Tuning a minibinder for a dynein light chain

The target is a dynein light chain from Opisthorchiidae, or possibly one domain of it: MSEETQQRAVVKSAVMSEEMLNEAIYISADVVKKHKKQKKIAEEVKKAMDKKYGPTWHCVVGKDYGSFVTFDAKNLLFFYLDDQAILLFKRG

The starting design is an 86-residue minibinder: GEEEPERIVIRFRGIALAILAKSRQLSDNRREYTFTVDDEELAFLRELLAEEPDGWIKVYVKDRTSRMLARILPGNRVELVEEPAQ

Here is the predicted structure of the unmutated complex.
């Protein structure tokens, strides 16, 4: 058993329904377990959100960055998943 | 049934634990989830349970939230069991 059975998320900013927030964290945790490269993580999280909730989602993954984006109403999440900062929002 | 890994999410006060838990079906068709946590995650769960005196917590699993009875066991082990049907 490895300590990789758990991941901790800290929500910094969320304008999102409770159910969508839970799903976004679930998807992100799954993707981060499967992929190591930040660009691939961003791609897979975006694709999963597009598939479930419709286009057009955008995802940025990094260690430490500032961001400011325009987003469609009730479709923004910024959180840390362990040491990865994940910005997820719908626009377009 | 057999132990199978399933991802669960537990949220409390802006923090979420995403856990790949062992899961199995009990003889009465409820699911049981088991996992081990470190001391920080254990403290998080104890704070959550302090606000849930009956031991029932909300757990997100595969597009749905379920209520589960939580037990903290020796060795930082945690057991969650789904609410009985009805």
């Amino acid at each position: 058993m490895s300590e990789e059975t758990q991941q901790r998320a800290v929500v910094k900013s969320a304008v999102m329904s409770e159910e969508m927030l839970n799903e976004a964290i679930y998807i992100s945790a799954d993707v981060v377990k499967k992929h190591k490269k930040q660009k691939k993580i961003a791609e897979e999280v975006k694709k999963a959100m597009d598939k479930k909730y419709g286009p057009t989602w955008h995802c940025v993954v990094g260690k430490d960055y500032g961001s400011f984006v325009t987003f469609d109403a009730k479709n923004l999440l910024f959180f840390y998943l362990d040491d990865q900062a994940i910005l997820l929002f719908k626009r377009g | 049934g057999e132990e199978e890994p399933e991802r669960i999410v537990i949220r409390f006060r802006g923090i979420a634990l995403a856990i790949l838990a062992k899961s199995r079906q009990l003889s009465d068709n409820r699911r049981e989830y088991t996992f081990t946590v470190d001391d920080e995650e254990l403290a998080f769960l104890r704070e959550l349970l302090a606000e849930e005196p009956d031991g029932w917590i909300k757990v997100y699993v595969k597009d749905r939230t379920s209520r589960m009875l939580a037990r903290i066991l020796p060795g930082n082990r945690v057991e969650l069991v789904e609410e009985p049907a009805q």

All structures and outcomes here are computed predictions, not measurements, and real binding may differ.

What does the mutation R7W do? The binder's R7, on its first strand, forms a salt bridge with target D30, hydrogen-bonds to Q7 and lies against Y26 and A29. The predicted effect is strongly negative, and the starting design remains the current lead. The model cannot place the variant reliably, perhaps because tryptophan has no charge to pair with D30.

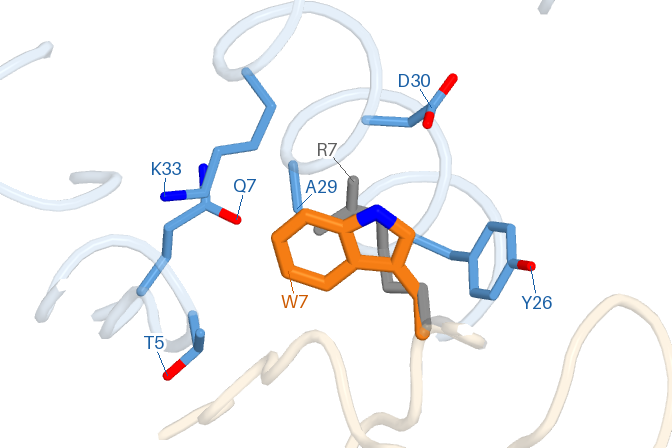
R7W laid onto the earlier pose near target Q7, Y26 and D30, with the old side chain in gray, the new one in orange and target residues in blue. These views use one predicted model apiece and draw its polar contacts as dashes; a bond that most other predictions lack is treated as absent in the text.

How do A16S and L20Q fare together? Both sit on the binder's second strand, where A16 makes a backbone hydrogen bond with target A9 and touches I25, while L20 rests on target T5 and bonds to its backbone. The pair ranks far lower, with no dependable binding arrangement. Two nonpolar side chains become polar at once, and either could be responsible.

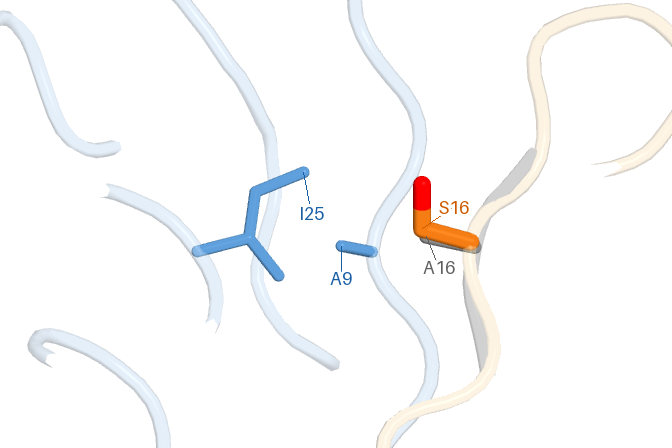
A16S beside target A9 and I25.

Can R7F stand in for the arginine that reaches target Q7, Y26, A29 and D30? By the model, this variant is much less likely to bind, and its position is uncertain. Two aromatic replacements have now fared alike, suggesting that this spot needs arginine's charge or flexible reach.

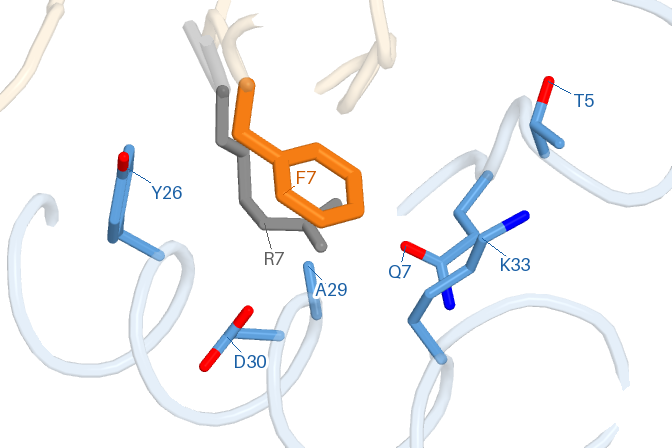
R7F near target Q7, Y26, A29 and D30.

What about L20F with K62E? The binder's L20 lies along target T5, and its loop residue K62 just grazes target Y26. Together the mutations are predicted to diminish binding sharply. No trustworthy complex emerges, so the effect of the bulkier ring cannot be separated from that of the reversed charge.

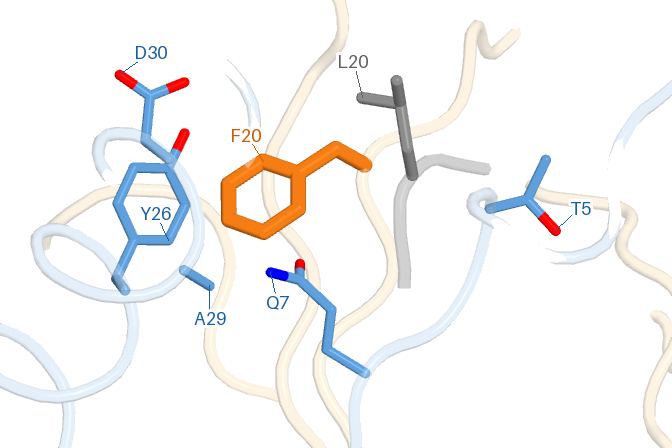
L20F laid onto the earlier pose near target T5, Q7 and Y26.

Does A18T make a difference? The binder's A18, on the second strand, meets target Q7 through a backbone hydrogen bond. The ranking is essentially unchanged, and the mutation is not kept. Threonine preserves that bond, adds hydrogen bonds to Q7 and reaches target A29. However, binder V9 loses contact with target I25, and binder L17 with target R8, so gains and losses may cancel.

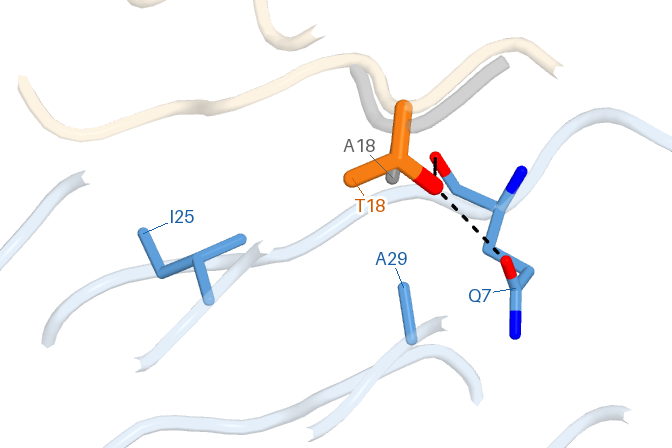
A18T with target Q7, I25 and A29.

What happens when R11E reverses a charge on the first strand? The binder's R11 forms a salt bridge with target E18, leans on L21 and N22, and hydrogen-bonds to N22. The variant ranks lower and has no well-defined placement. A likely reason is that glutamate turns an attraction to E18 into repulsion.

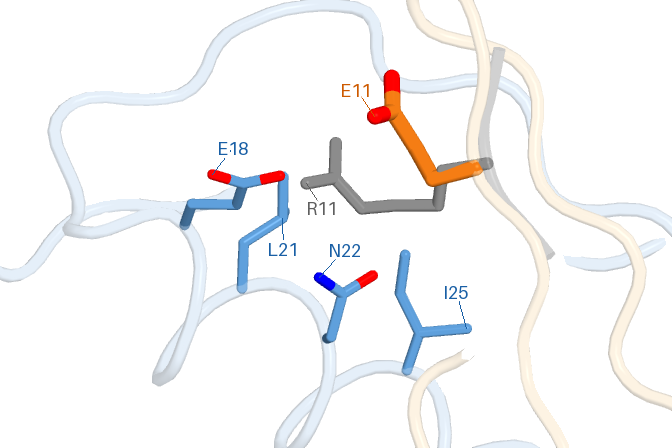
R11E near target E18, L21 and N22.

How does a smaller ring, Y60H, suit the fourth strand? The binder's Y60 sits against N22, E23 and Y26 on a target helix and hydrogen-bonds to E23. The mutation is predicted to boost binding, and this design becomes the current lead. Histidine keeps those contacts, while binder K62 settles against target Y26, and binder D63 and T65 gain backbone hydrogen bonds to target E23 and E19, respectively. The compact ring may let this stretch of binder approach the helix more closely.

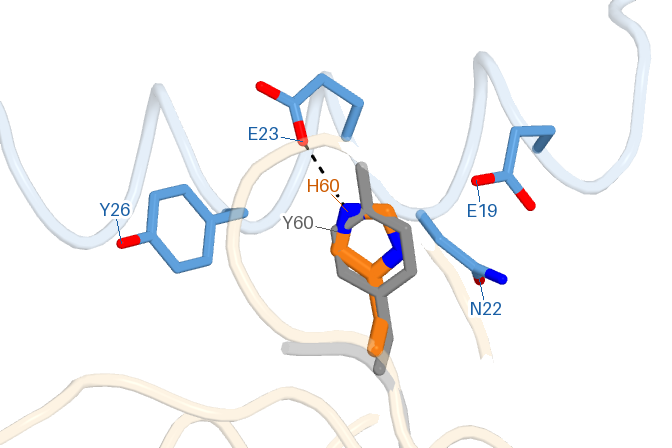
Y60H facing target E19, N22, E23 and Y26.

What comes of A16V? The binder's alanine pairs with the backbone of target A9 and touches I25. Against the current lead, the predicted effect is heavily negative, and the model finds no convincing fit. Valine's branched side chain may crowd the place where binder and target strands meet.

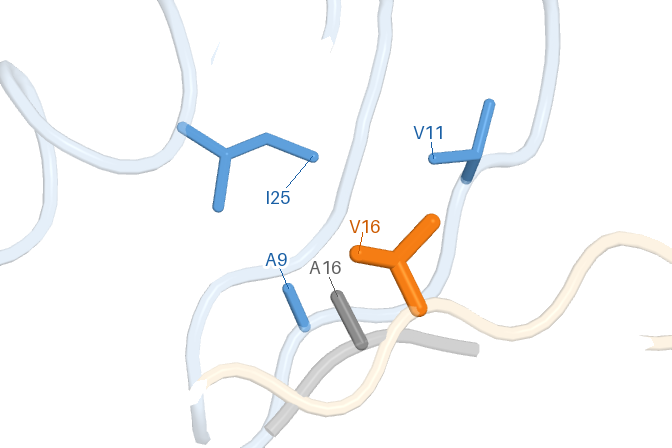
A16V among target A9, V11 and I25.

And E2P combined with A18V? The binder's E2 is in a loop with no lasting target contact, while A18 bonds to the backbone of target Q7. This design ranks higher, so both mutations carry forward. V18 keeps the backbone bond and nestles against target Q7 and A29, although binder R7 loses its hydrogen bond to Q7. Added nonpolar contact is a plausible explanation, but this round does not separate it from the proline's effect.

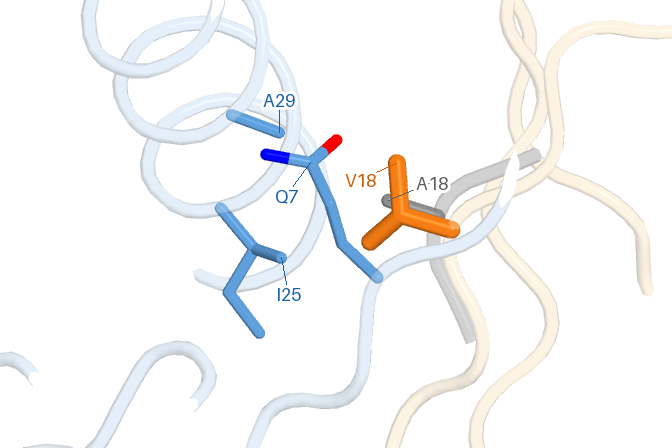
A18V with target Q7, I25 and A29.

What does G14I bring to the loop before the second strand? The binder's G14 shares a backbone hydrogen bond with target V11. The variant is predicted to bind more tightly and takes over as the current lead. I14 makes the same bond, and binder A16 loses its contact with target I25, so the contacts do not explain the gain.

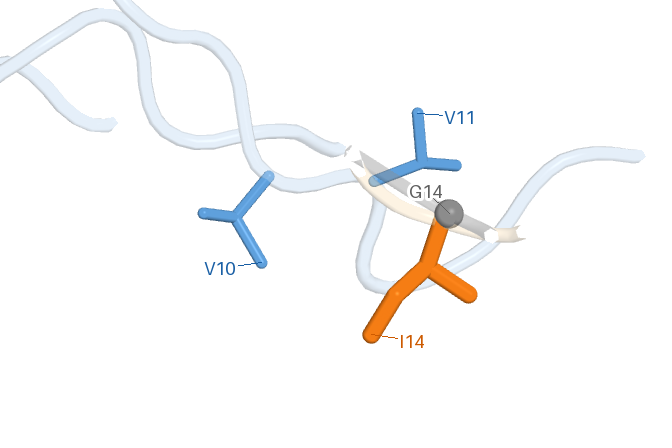
G14I beside target V10 and V11.

How does the neighboring position respond to I15W? The binder's I15 begins the second strand and rests against target R8. The predicted effect is about neutral, and isoleucine stays. Tryptophan only brushes target A9 and V10. Meanwhile, binder I14 and L17 pick up target V10 and Q6, respectively, and binder D38 forms a salt bridge with target R8, which may offset the lost packing.

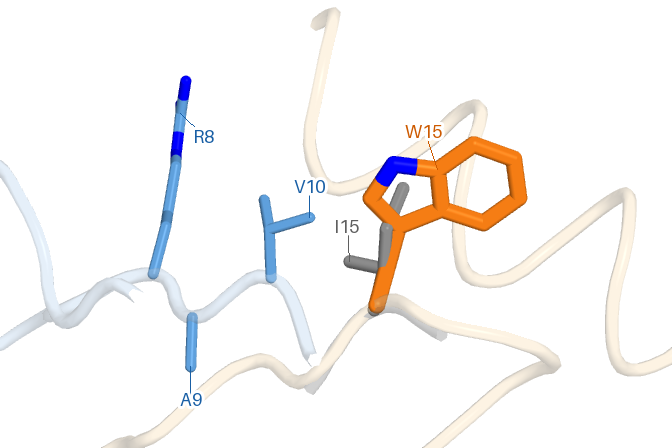
I15W near target R8, A9 and V10.

What if H60D replaces the ring with an acid? The binder's H60 touches target N22, E23 and Y26, with a hydrogen bond to E23. Binding is predicted to be much weaker, and no reliable complex appears. Aspartate probably repels E23 while offering the helix less surface.

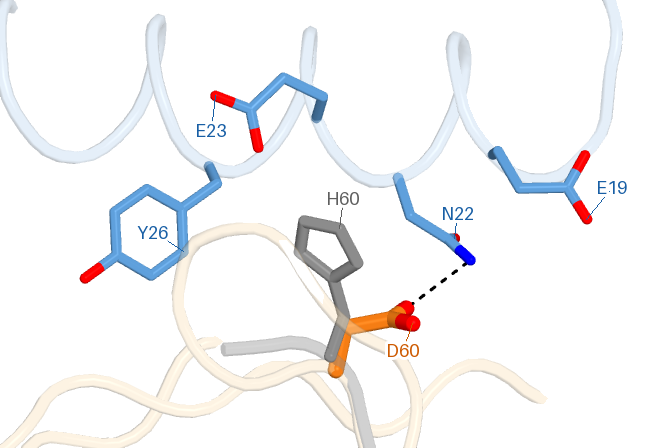
H60D facing target E19, N22, E23 and Y26.

Where does H60R with R64Q land? The binder's H60 spans target N22, E23 and Y26, while R64, on the fifth strand, skims target E19. The pair ranks far below the current lead. R60 retains only N22, and Q64 has no stable partner. Binder A16 regains target I25, but binder D63 and T65 lose their backbone bonds to the helix. Arginine may be too long to fit here despite the nearby acids, though this round alone cannot assign the cause.

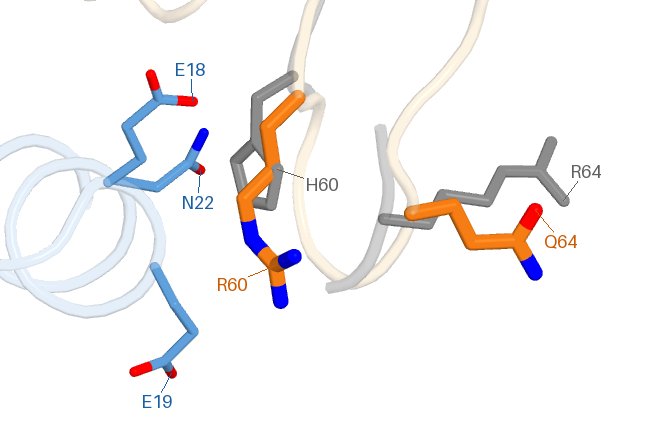
H60R and R64Q near target E18, E19 and N22, with the old binder laid onto the new pose.

What does A16S do alongside E41L? The binder's A16 holds the backbone of target A9, and E41, on the binder's helix, lightly touches target S2 and Q6. The model rates this variant far less likely to bind. S16 keeps the backbone bond and meets target I25, while L41 lies against Q6. These added contacts do not account for the drop, and neither mutation is tested alone.

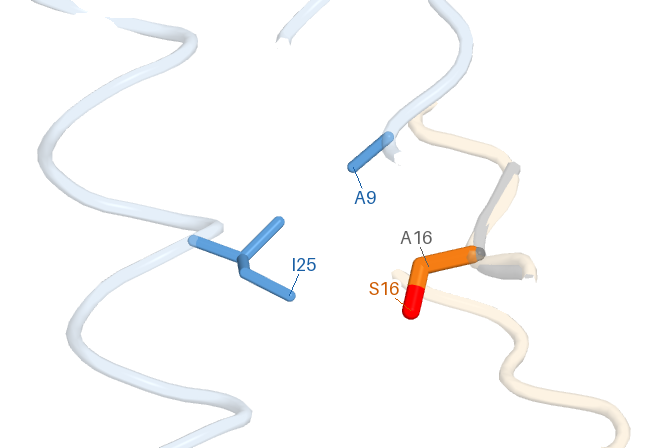
A16S with target A9 and I25.

How does T65Y play out on the fifth strand? The binder's T65 hydrogen-bonds to target E19 and N22, and its backbone also bonds to E19. The predicted effect is large and negative. Tyrosine makes no persistent target contact, probably because its ring holds the hydroxyl too far out to reproduce threonine's close bonds.

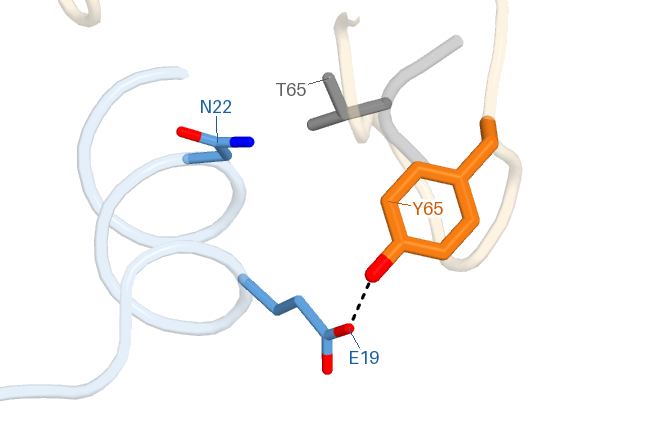
T65Y near target E19 and N22.

What about A16T, at the binder alanine that pairs with target A9? It is predicted to diminish binding greatly. Threonine keeps the backbone bond and presses against target A9 and I25. Taken with the valine and serine variants, this suggests that the extra contact reflects crowding at a position with little room beyond a methyl group.

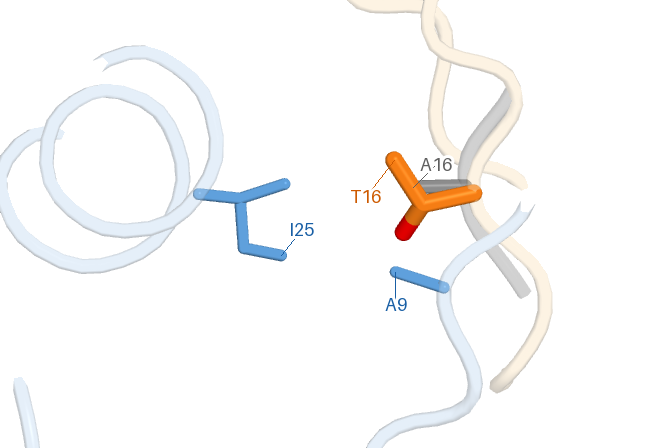
A16T beside target A9 and I25.

What does R64Q do by itself? The binder's R64 has only a glancing contact with target E19. The variant ranks about level with the current lead and is not adopted. Glutamine grazes E19 in much the same way, which points to H60R as the likely source of the earlier pair's decline.

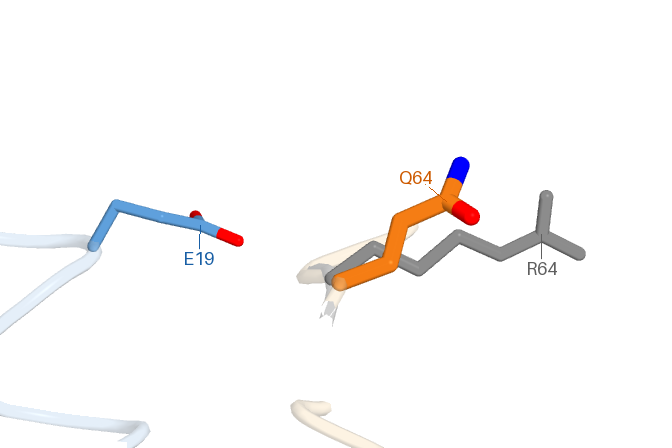
R64Q next to target E19.

Does F35H matter on the third strand? The binder's F35 scarcely reaches target Q6. The variant is predicted to bind far more weakly, with no settled position on the target. So faint a contact does not explain this, but phenylalanine may support the binder's own fold in a way that polar histidine cannot.

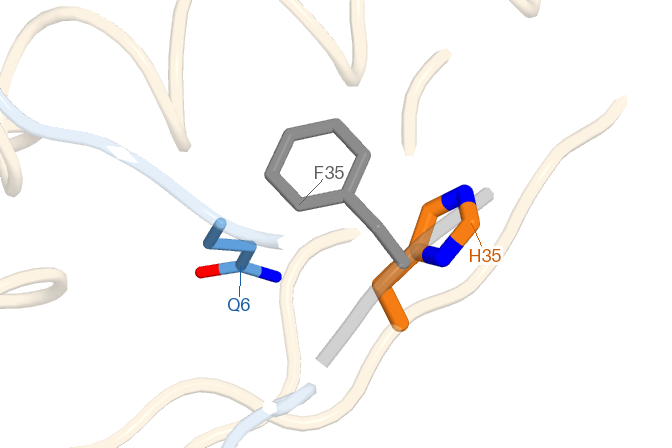
F35H laid onto the earlier pose near target Q6.

The best design carries E2P, G14I, A18V and Y60H, ranks far higher than the start and has a confidently predicted interface: GPEEPERIVIRFRIIALVILAKSRQLSDNRREYTFTVDDEELAFLRELLAEEPDGWIKVHVKDRTSRMLARILPGNRVELVEEPAQ

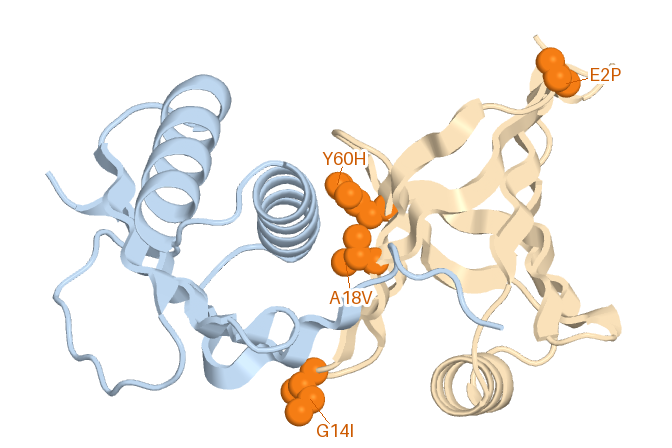
The final complex, with the target in pale blue, the binder in pale orange and side chains that differ from the start as orange spheres.

So what does this target want from a binder? The predictions favor backbone pairing between binder positions 14, 16 and 18 and target V11, A9 and Q7. Isoleucine is preferred to glycine at 14, and a small alanine suits 16. At 18, nonpolar valine reaches target A29, though its benefit is seen only together with E2P.

Along the target's helix, the predictions favor arginines at binder positions 7 and 11 to pair with target D30 and E18, with binder V9 covering target I25 and Y26. They also favor a compact, hydrogen-bonding histidine at 60 and a short, polar threonine at 65, which together engage target E19, N22, E23 and Y26.

In the binder, the model argues against aromatics at 7, an acid at 11, larger side chains at 16, aspartate or arginine at 60, tyrosine at 65 and histidine in place of F35. Positions 15 and 64 tolerate the substitutions tried, and extra contacts alone do not guarantee tighter predicted binding.